Side-chain variants of a nanobody designed against a Bacillales glutaredoxin

A helical leucine, met by side chains from two nanobody loops, marks the site examined here on a Bacillales glutaredoxin. Beside it runs a strand bearing a lysine, two valines and an aspartate. All structures and effects described below come from computation, and none was measured in the laboratory.

Target sequence: MASEESKRLQSDHIEMILYGRPGCHLCDDVEEHIRRLAEEFPITYKVVDITLDMRLEEKYMFTIPVVEINGLEAFVSVDSVVTEEELRLYLQEKMGKCE

Starting nanobody (VHH): EVQLVESGGGLVQPGGSLRLSCAASGFTFSLYAMSWVRQAPGKGLEWIGRIYTSGSTSYNPSLKSLVTISRDNSKNTLYLQMNSLRAEDTATYYCARNSAIRDGGGDPDLDGLDYWGQGTTVTVSS

The two are predicted to dock like this:
């Protein structure tokens, strides 16, 4: 059965994936950013715990929190972690839509 | 096909201890985190805790002093040790396999459980 995301035909929904792990304070901060932005934008998101899958851990362990937006890894955390304002500006610019 | 079978439930007196087991098959057990969940009669699901592939554990803070989760990867078996049992611990106890993915905005402890056992009933008789 297809996921709810794949069944939607409207182009105004924003699908995000947050990659992180338990005990990651910065990951918790970014999830809070997403929750606040979901009050302004039509966001549906999932959270991936990279510690539960060895391949995800190998891929992401040095760059979490990672934010994927509509299939694109929009933010990785090498030197800094995305702020709520940076995320808002990204959504406004790339999606062409704002509430 | 993924199968999880709980055992070890039964009647126990208040203050007693009980060890539940969950036999896993149909997947590579050592590669998955596993959780225990319980449901008291007429109540919702209550997440007990999780054990990661590393052997590290995370517990529901309200139950942490009462339970210990362990695993034996050579036997494909998950365990729940419960101590100092009370009448309110009467419930059906389930083991479940963790997916790495959960929905945002939902219950972070329960939404990532993709396969469940049929449960084993523990009754604590006052």
């Amino acid at each position: 059965m297809a996921s709810e995301e794949s069944k939607r035909l409207q182009s105004d929904h924003i699908e995000m994936i947050l990659y992180g792990r338990p005990g990651c304070h910065l990951c918790d901060d970014v999830e809070e950013h997403i929750r606040r932005l979901a009050e302004e934008f039509p966001i549906t998101y999932k959270v991936v715990d990279i510690t539960l899958d060895m391949r995800l851990e190998e891929k992401y362990m040095f760059t979490i929190p990672v934010v994927e937006i509509n299939g694109l890894e929009a933010f990785v955390s090498v030197d800094s972690v995305v702020t709520e304002e940076e995320l808002r500006l990204y959504l406004q610019e790339k999606m062409g839509k704002c509430e | 096909e993924v199968q999880l079978v709980e055992s070890g439930g039964g009647l126990v007196q208040p203050g007693g201890s009980l060890r539940l087991s969950c036999a896993a098959s149909g997947f590579t057990f050592s590669l998955y985190a596993m959780s225990w969940v319980r449901q008291a009669p007429g109540k919702g699901l209550e997440w007990i805790g999780r054990i990661y592939t590393s052997g590290s554990t995370s517990y529901n803070p309200s139950l942490k002093s009462l339970v210990t989760i362990s695993r034996d990867n050579s036997k494909n078996t998950l365990y729940l040790q419960m101590n100092s049992l009370r009448a309110e611990d009467t419930a059906t106890y389930y083991c479940a396999r963790n997916s790495a993915i959960r929905d945002g905005g939902g219950d972070p402890d329960l939404d990532g459980l993709d396969y469940w056992g049929q449960g084993t009933t523990v009754t604590v008789s006052s």

Residues are numbered sequentially along each chain, not by an antibody scheme. In the starting design, binder A33 (CDR1) and Y52 (CDR2) rest against that leucine, target L52. CDR3 follows the strand, with A100, R102 and G104 forming backbone hydrogen bonds to target D49, V47 and Y45, respectively. Binder I101 lies against target K46 and V48, while R102 and D103 form salt bridges with target E31 and K46. Each mutant is made from, and compared with, the best design so far.

1. S99R with R102W, both in CDR3, gives a predicted loss against the starting design. Binder S99 only grazes target L52, but R102 pairs with target E31 and holds V47 through both backbone bonding and packing. The mutant cannot be placed reliably on the target. Tryptophan cannot form the salt bridge, which is a plausible cause, although the bulky arginine at 99 may contribute.

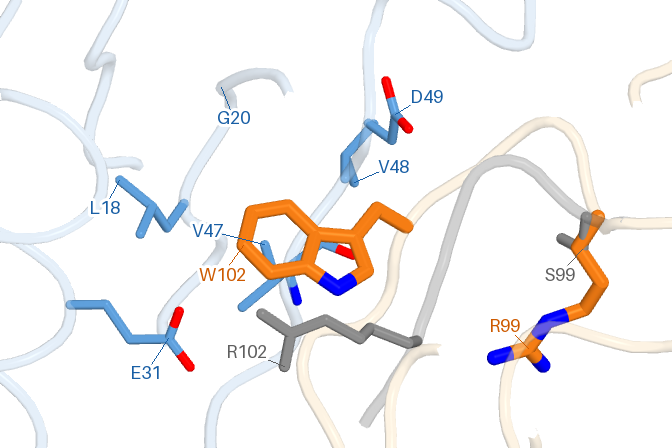
R102W and S99R laid onto the earlier design's pose, with old side chains in gray, new ones in orange and target residues, including E31, V47 and D49, in blue. Dashes in these pictures mark polar contacts in a single prediction; the text goes by what most predictions agree on, which may be fewer bonds.

2. A100R in CDR3 leaves the modelled interface about as good as before. The alanine's backbone hydrogen bond to target D49 gives way to a salt bridge with the same residue, and the nanobody sits differently. One polar contact seems to be traded for another without net benefit, and the swap is not kept.

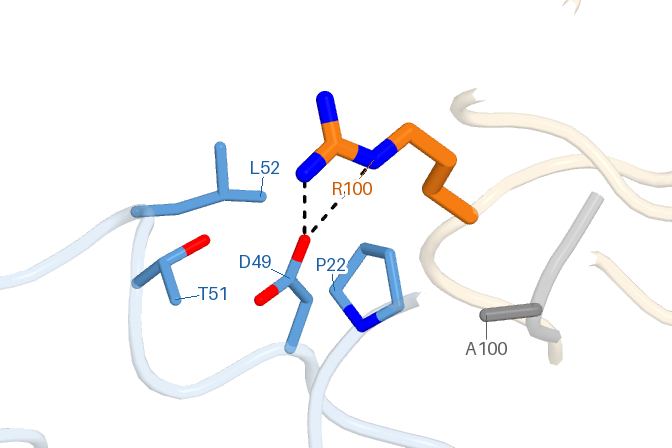
A100R near target P22, D49, T51 and L52, with the old binder laid onto the new pose.

3. The CDR3 swap G104E underperforms in silico. The glycine bonds to the backbone of target Y45, whereas the glutamate mutant has no dependable binding geometry. A long, charged side chain may be hard to fit where the two backbones approach so closely.

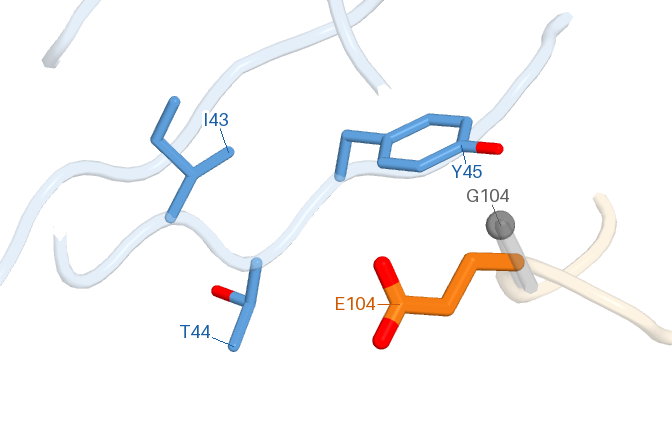
G104E beside target I43, T44 and Y45.

4. With L31D in CDR1 and R102D in CDR3, the modelled interface deteriorates. Binder L31 lightly brushes target L52 and M54, and R102 supplies the positive partner for target E31. No convincing complex emerges for the mutant. An aspartate at 102 would face a like charge and probably be repelled, but the effects of the two swaps cannot be separated.

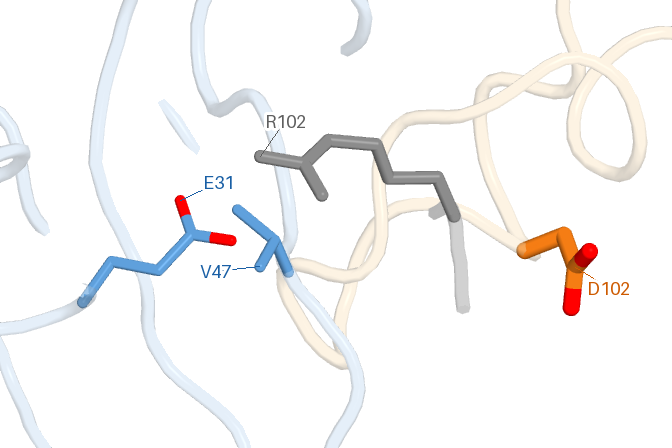
R102D laid onto the earlier design's pose, with target E31 and V47.

5. G104D results in a predicted loss. As with glutamate, the mutant's position is uncertain, so the backbone bond to target Y45 cannot be confirmed. Shortening the acid by one carbon does not remove the difficulty, which could lie in charge, bulk or reduced loop flexibility.

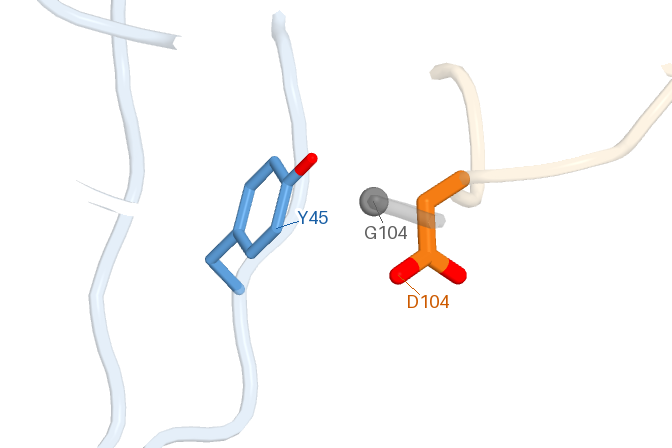
G104D next to target Y45.

6. Combining S99A and G104Y is predicted to diminish binding. The first removes a hydroxyl at the fringe of target L52, and the second puts a large ring on the residue that bonds to target Y45. No trustworthy arrangement results. Since tyrosine is neutral, size or flexibility may matter more than charge at 104, though S99A could share responsibility. The starting design remains the best design so far.

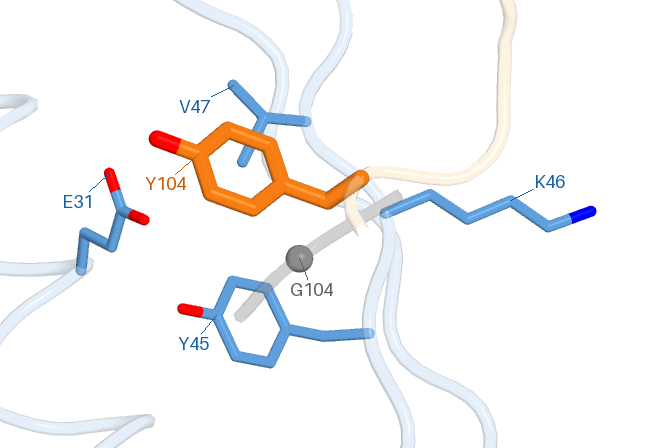
G104Y among target E31, Y45, K46 and V47.

7. With L31Y in CDR1, the modelled interface improves greatly. Where leucine only skims target L52 and M54, tyrosine lies against target M54 and R55, and its backbone forms a hydrogen bond with that of M54. Neighbouring binder Y32 gains a hydrogen bond to target R55, although the salt bridge from binder R102 to target E31 is lost. An aromatic ring offers a broad face to methionine and arginine side chains, and probably helps seat CDR1 on the helix. L31Y is carried forward.

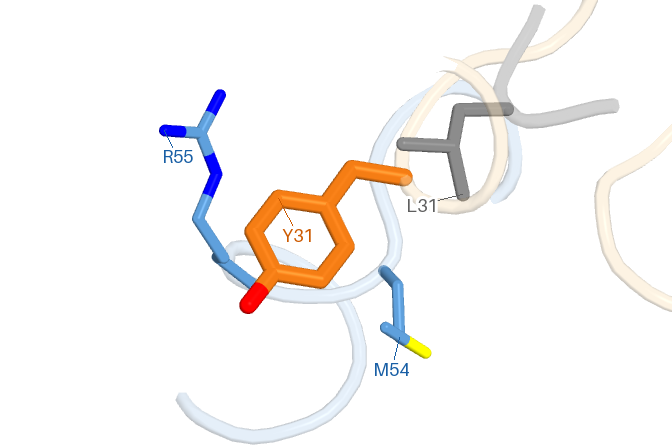
L31Y with target M54 and R55.

8. A33H, also in CDR1, brings a large predicted loss relative to the L31Y design. In that design the alanine both touches target L52 and bonds to its backbone. Histidine still touches L52, but gives up the backbone bond and forms a hydrogen bond to target D49. Elsewhere, binder Y52 reaches target P22, A100 meets target L52, and R102 regains target E31. However, binder Y31 loses its bond to target M54, and the contacts of Y31 and Y32 with target R55 disappear. The larger side chain appears to lever CDR1 off the helix, at a cost the new contacts do not repay.

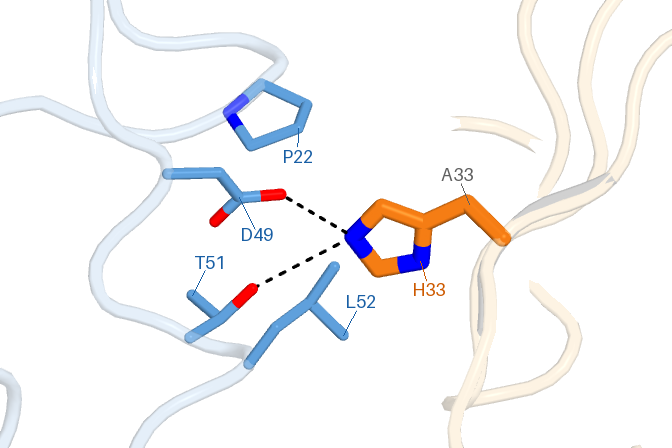
A33H near target P22, D49, T51 and L52, with the old binder laid onto the new pose.

9. The CDR3 mutant I101P underperforms severely in silico. Isoleucine covers target K46 and V48, between two binder residues that bond to the strand's backbone. With proline, no binding mode is well defined. Its ring restricts the backbone and removes an amide hydrogen, which likely disturbs this strand-like pairing.

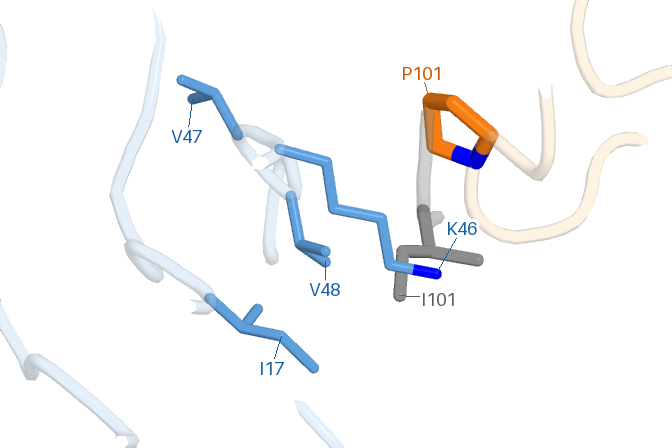
I101P with target I17, K46, V47 and V48.

10. S99T together with D103E is predicted to diminish binding. Threonine, like serine, makes only marginal contact with target L52. Glutamate preserves the salt bridge to target K46 and adds some packing against it. These contacts do not explain the loss.

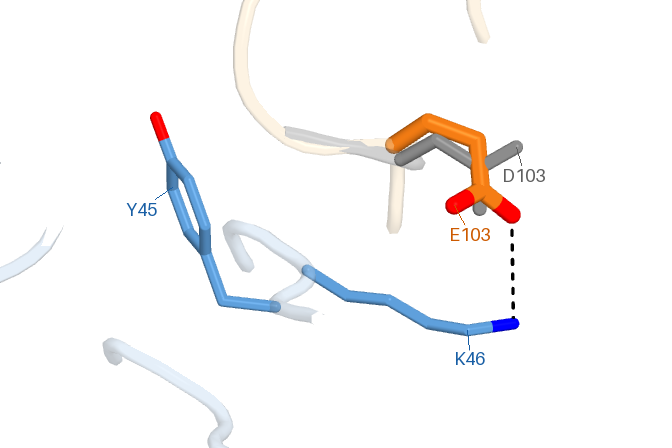
D103E beside target Y45 and K46.

11. When S30M in CDR1 is paired with R50F in CDR2, the modelled interface deteriorates sharply. Binder S30 and R50 scarcely reach target M54 and L52, respectively, yet the mutant has no reliable placement. Either residue may support the shape of the loops in a way that a hydrophobic replacement cannot, but their sparse target contacts leave the cause open.

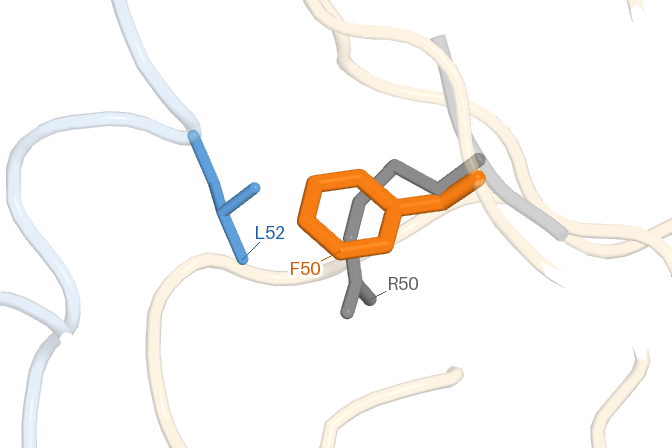
R50F near target L52.

12. Y31D with I101V produces a large predicted loss. Aspartate removes the ring that lies on target M54 and R55, and valine trims the side chain covering target K46 and V48. The mutant yields no credible complex. Given the effect of L31Y alone, losing the tyrosine is a likely cause, although the valine's share is unknown.

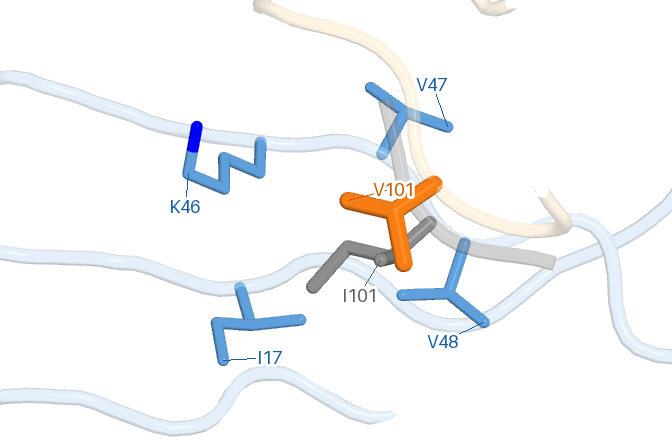
I101V with target I17, K46, V47 and V48.

13. The CDR3 double mutant D103P, G104S outperforms the L31Y design in silico. The salt bridge to target K46 and the backbone bond to target Y45 both go, and neither new residue keeps a persistent contact with the target. Binder N98 also loses its packing against target L52, as does I101 against target V48, while R102 recovers its salt bridge with target E31. Proline and the small serine may reshape the loop so that the arginine is better aimed, but neither swap can be credited alone. Both are carried forward with L31Y.

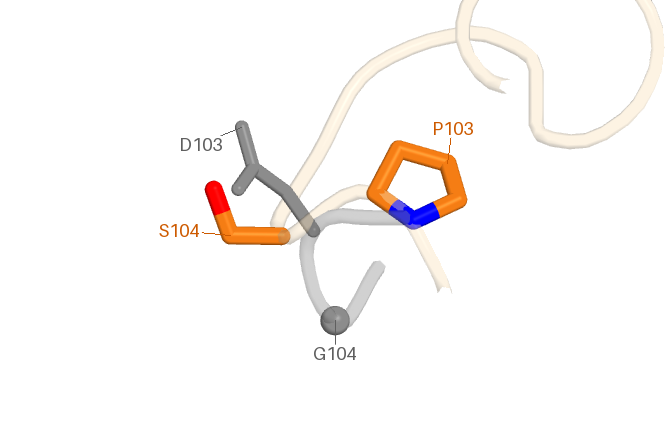
D103P and G104S, with the old binder laid onto the new pose.

14. R102K is predicted to diminish binding greatly compared with this triple mutant. Lysine retains the backbone bond and packing with target V47 but loses the salt bridge to target E31. Positive charge alone therefore seems insufficient. Arginine reaches farther, and its flat guanidinium group can offer a carboxylate two hydrogen bonds at once.

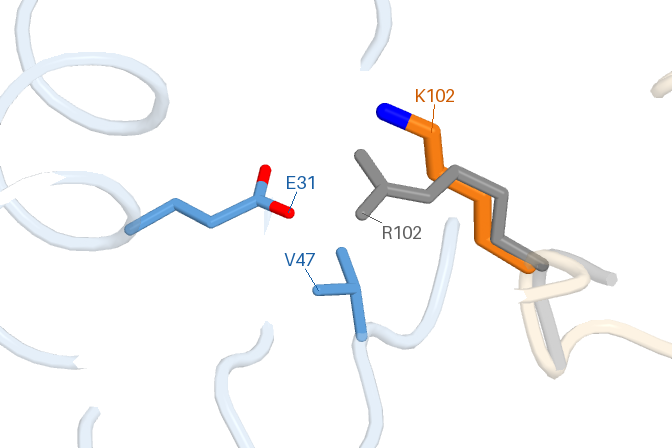
R102K with target E31 and V47.

15. The CDR2 swap T53L leads to a large predicted loss. Threonine sits against target M54, whereas the leucine mutant cannot be positioned with confidence. Leucine is ordinarily a good partner for methionine, so the result suggests limited room, or a structural role for the threonine's hydroxyl or branched shape.

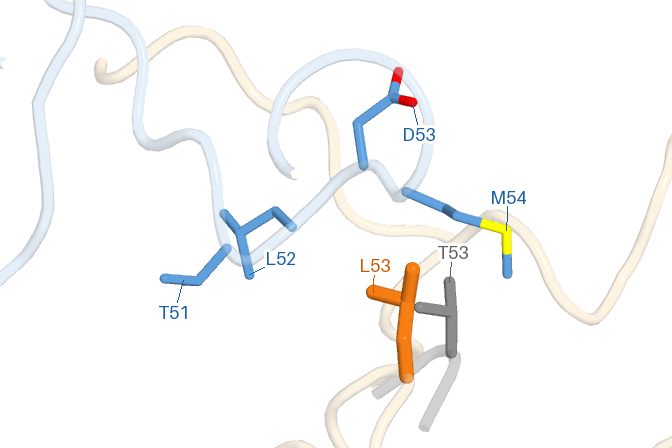
T53L beside target T51, L52, D53 and M54.

16. With Y52M in CDR2, the modelled interface deteriorates markedly. The binder's tyrosine spans target T51 and L52, while methionine touches only T51. A narrow, flexible chain apparently cannot cover the target's leucine as the rigid ring does.

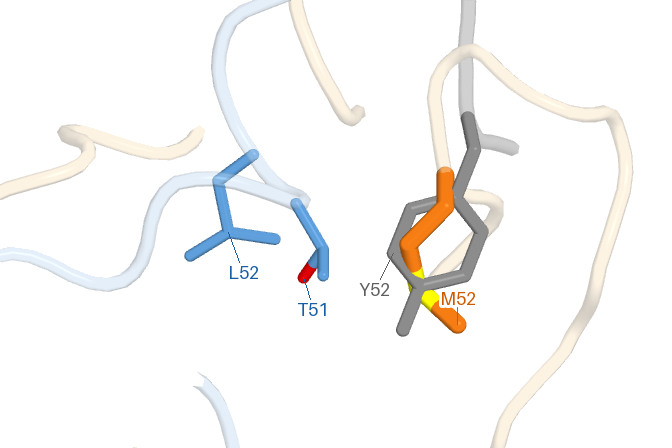
Binder Y52M with target T51 and L52.

17. A100S in CDR3 underperforms in silico. Serine keeps the backbone hydrogen bond to target D49, so the contacts offer no clear explanation. One possibility is that the added hydroxyl is shielded from water without gaining a partner. Alanine is retained.

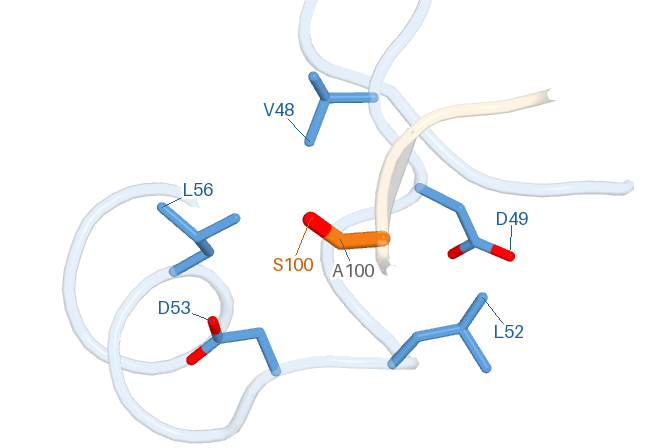
A100S among target V48, D49, L52, D53 and L56.

The best design overall is mutant 13, which carries L31Y, D103P and G104S. It far outperforms the starting design in silico, and its interface is predicted with confidence.

Final sequence: EVQLVESGGGLVQPGGSLRLSCAASGFTFSYYAMSWVRQAPGKGLEWIGRIYTSGSTSYNPSLKSLVTISRDNSKNTLYLQMNSLRAEDTATYYCARNSAIRPSGGDPDLDGLDYWGQGTTVTVSS

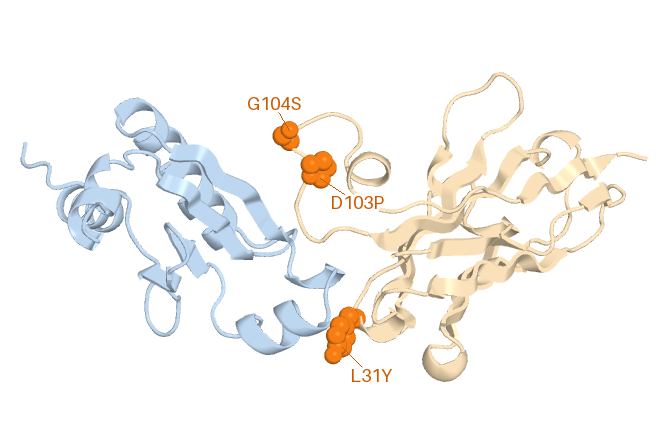
The whole final complex, with the target in pale blue, the binder in pale orange and the side chains that differ from the start as orange spheres.

The predictions favor a binder that holds both the target's T51 to R55 helical segment and its K46 to D49 strand. On the helix, they favor tyrosine at binder position 31 against target M54 and R55, supported by a hydrogen bond from binder Y32 to R55. Target L52 is best met by a small alanine at binder 33 and an aromatic ring at binder 52, while a compact threonine at binder 53 suits target M54.

Along the strand, the preferred residues are alanine at binder 100 for backbone pairing with target D49, isoleucine at 101 against target K46, and arginine at 102, which engages both target V47 and E31. Binder positions 103 and 104 need not touch the target, and do best as proline and serine together.

The predictions disfavor larger side chains at binder 33 and 53, loss of the ring at 31 or 52, proline at 101, acidic or bulky residues at 104, and replacement of R102, even by lysine. They also argue against adding contacts elsewhere at the expense of those between CDR1 and the helix.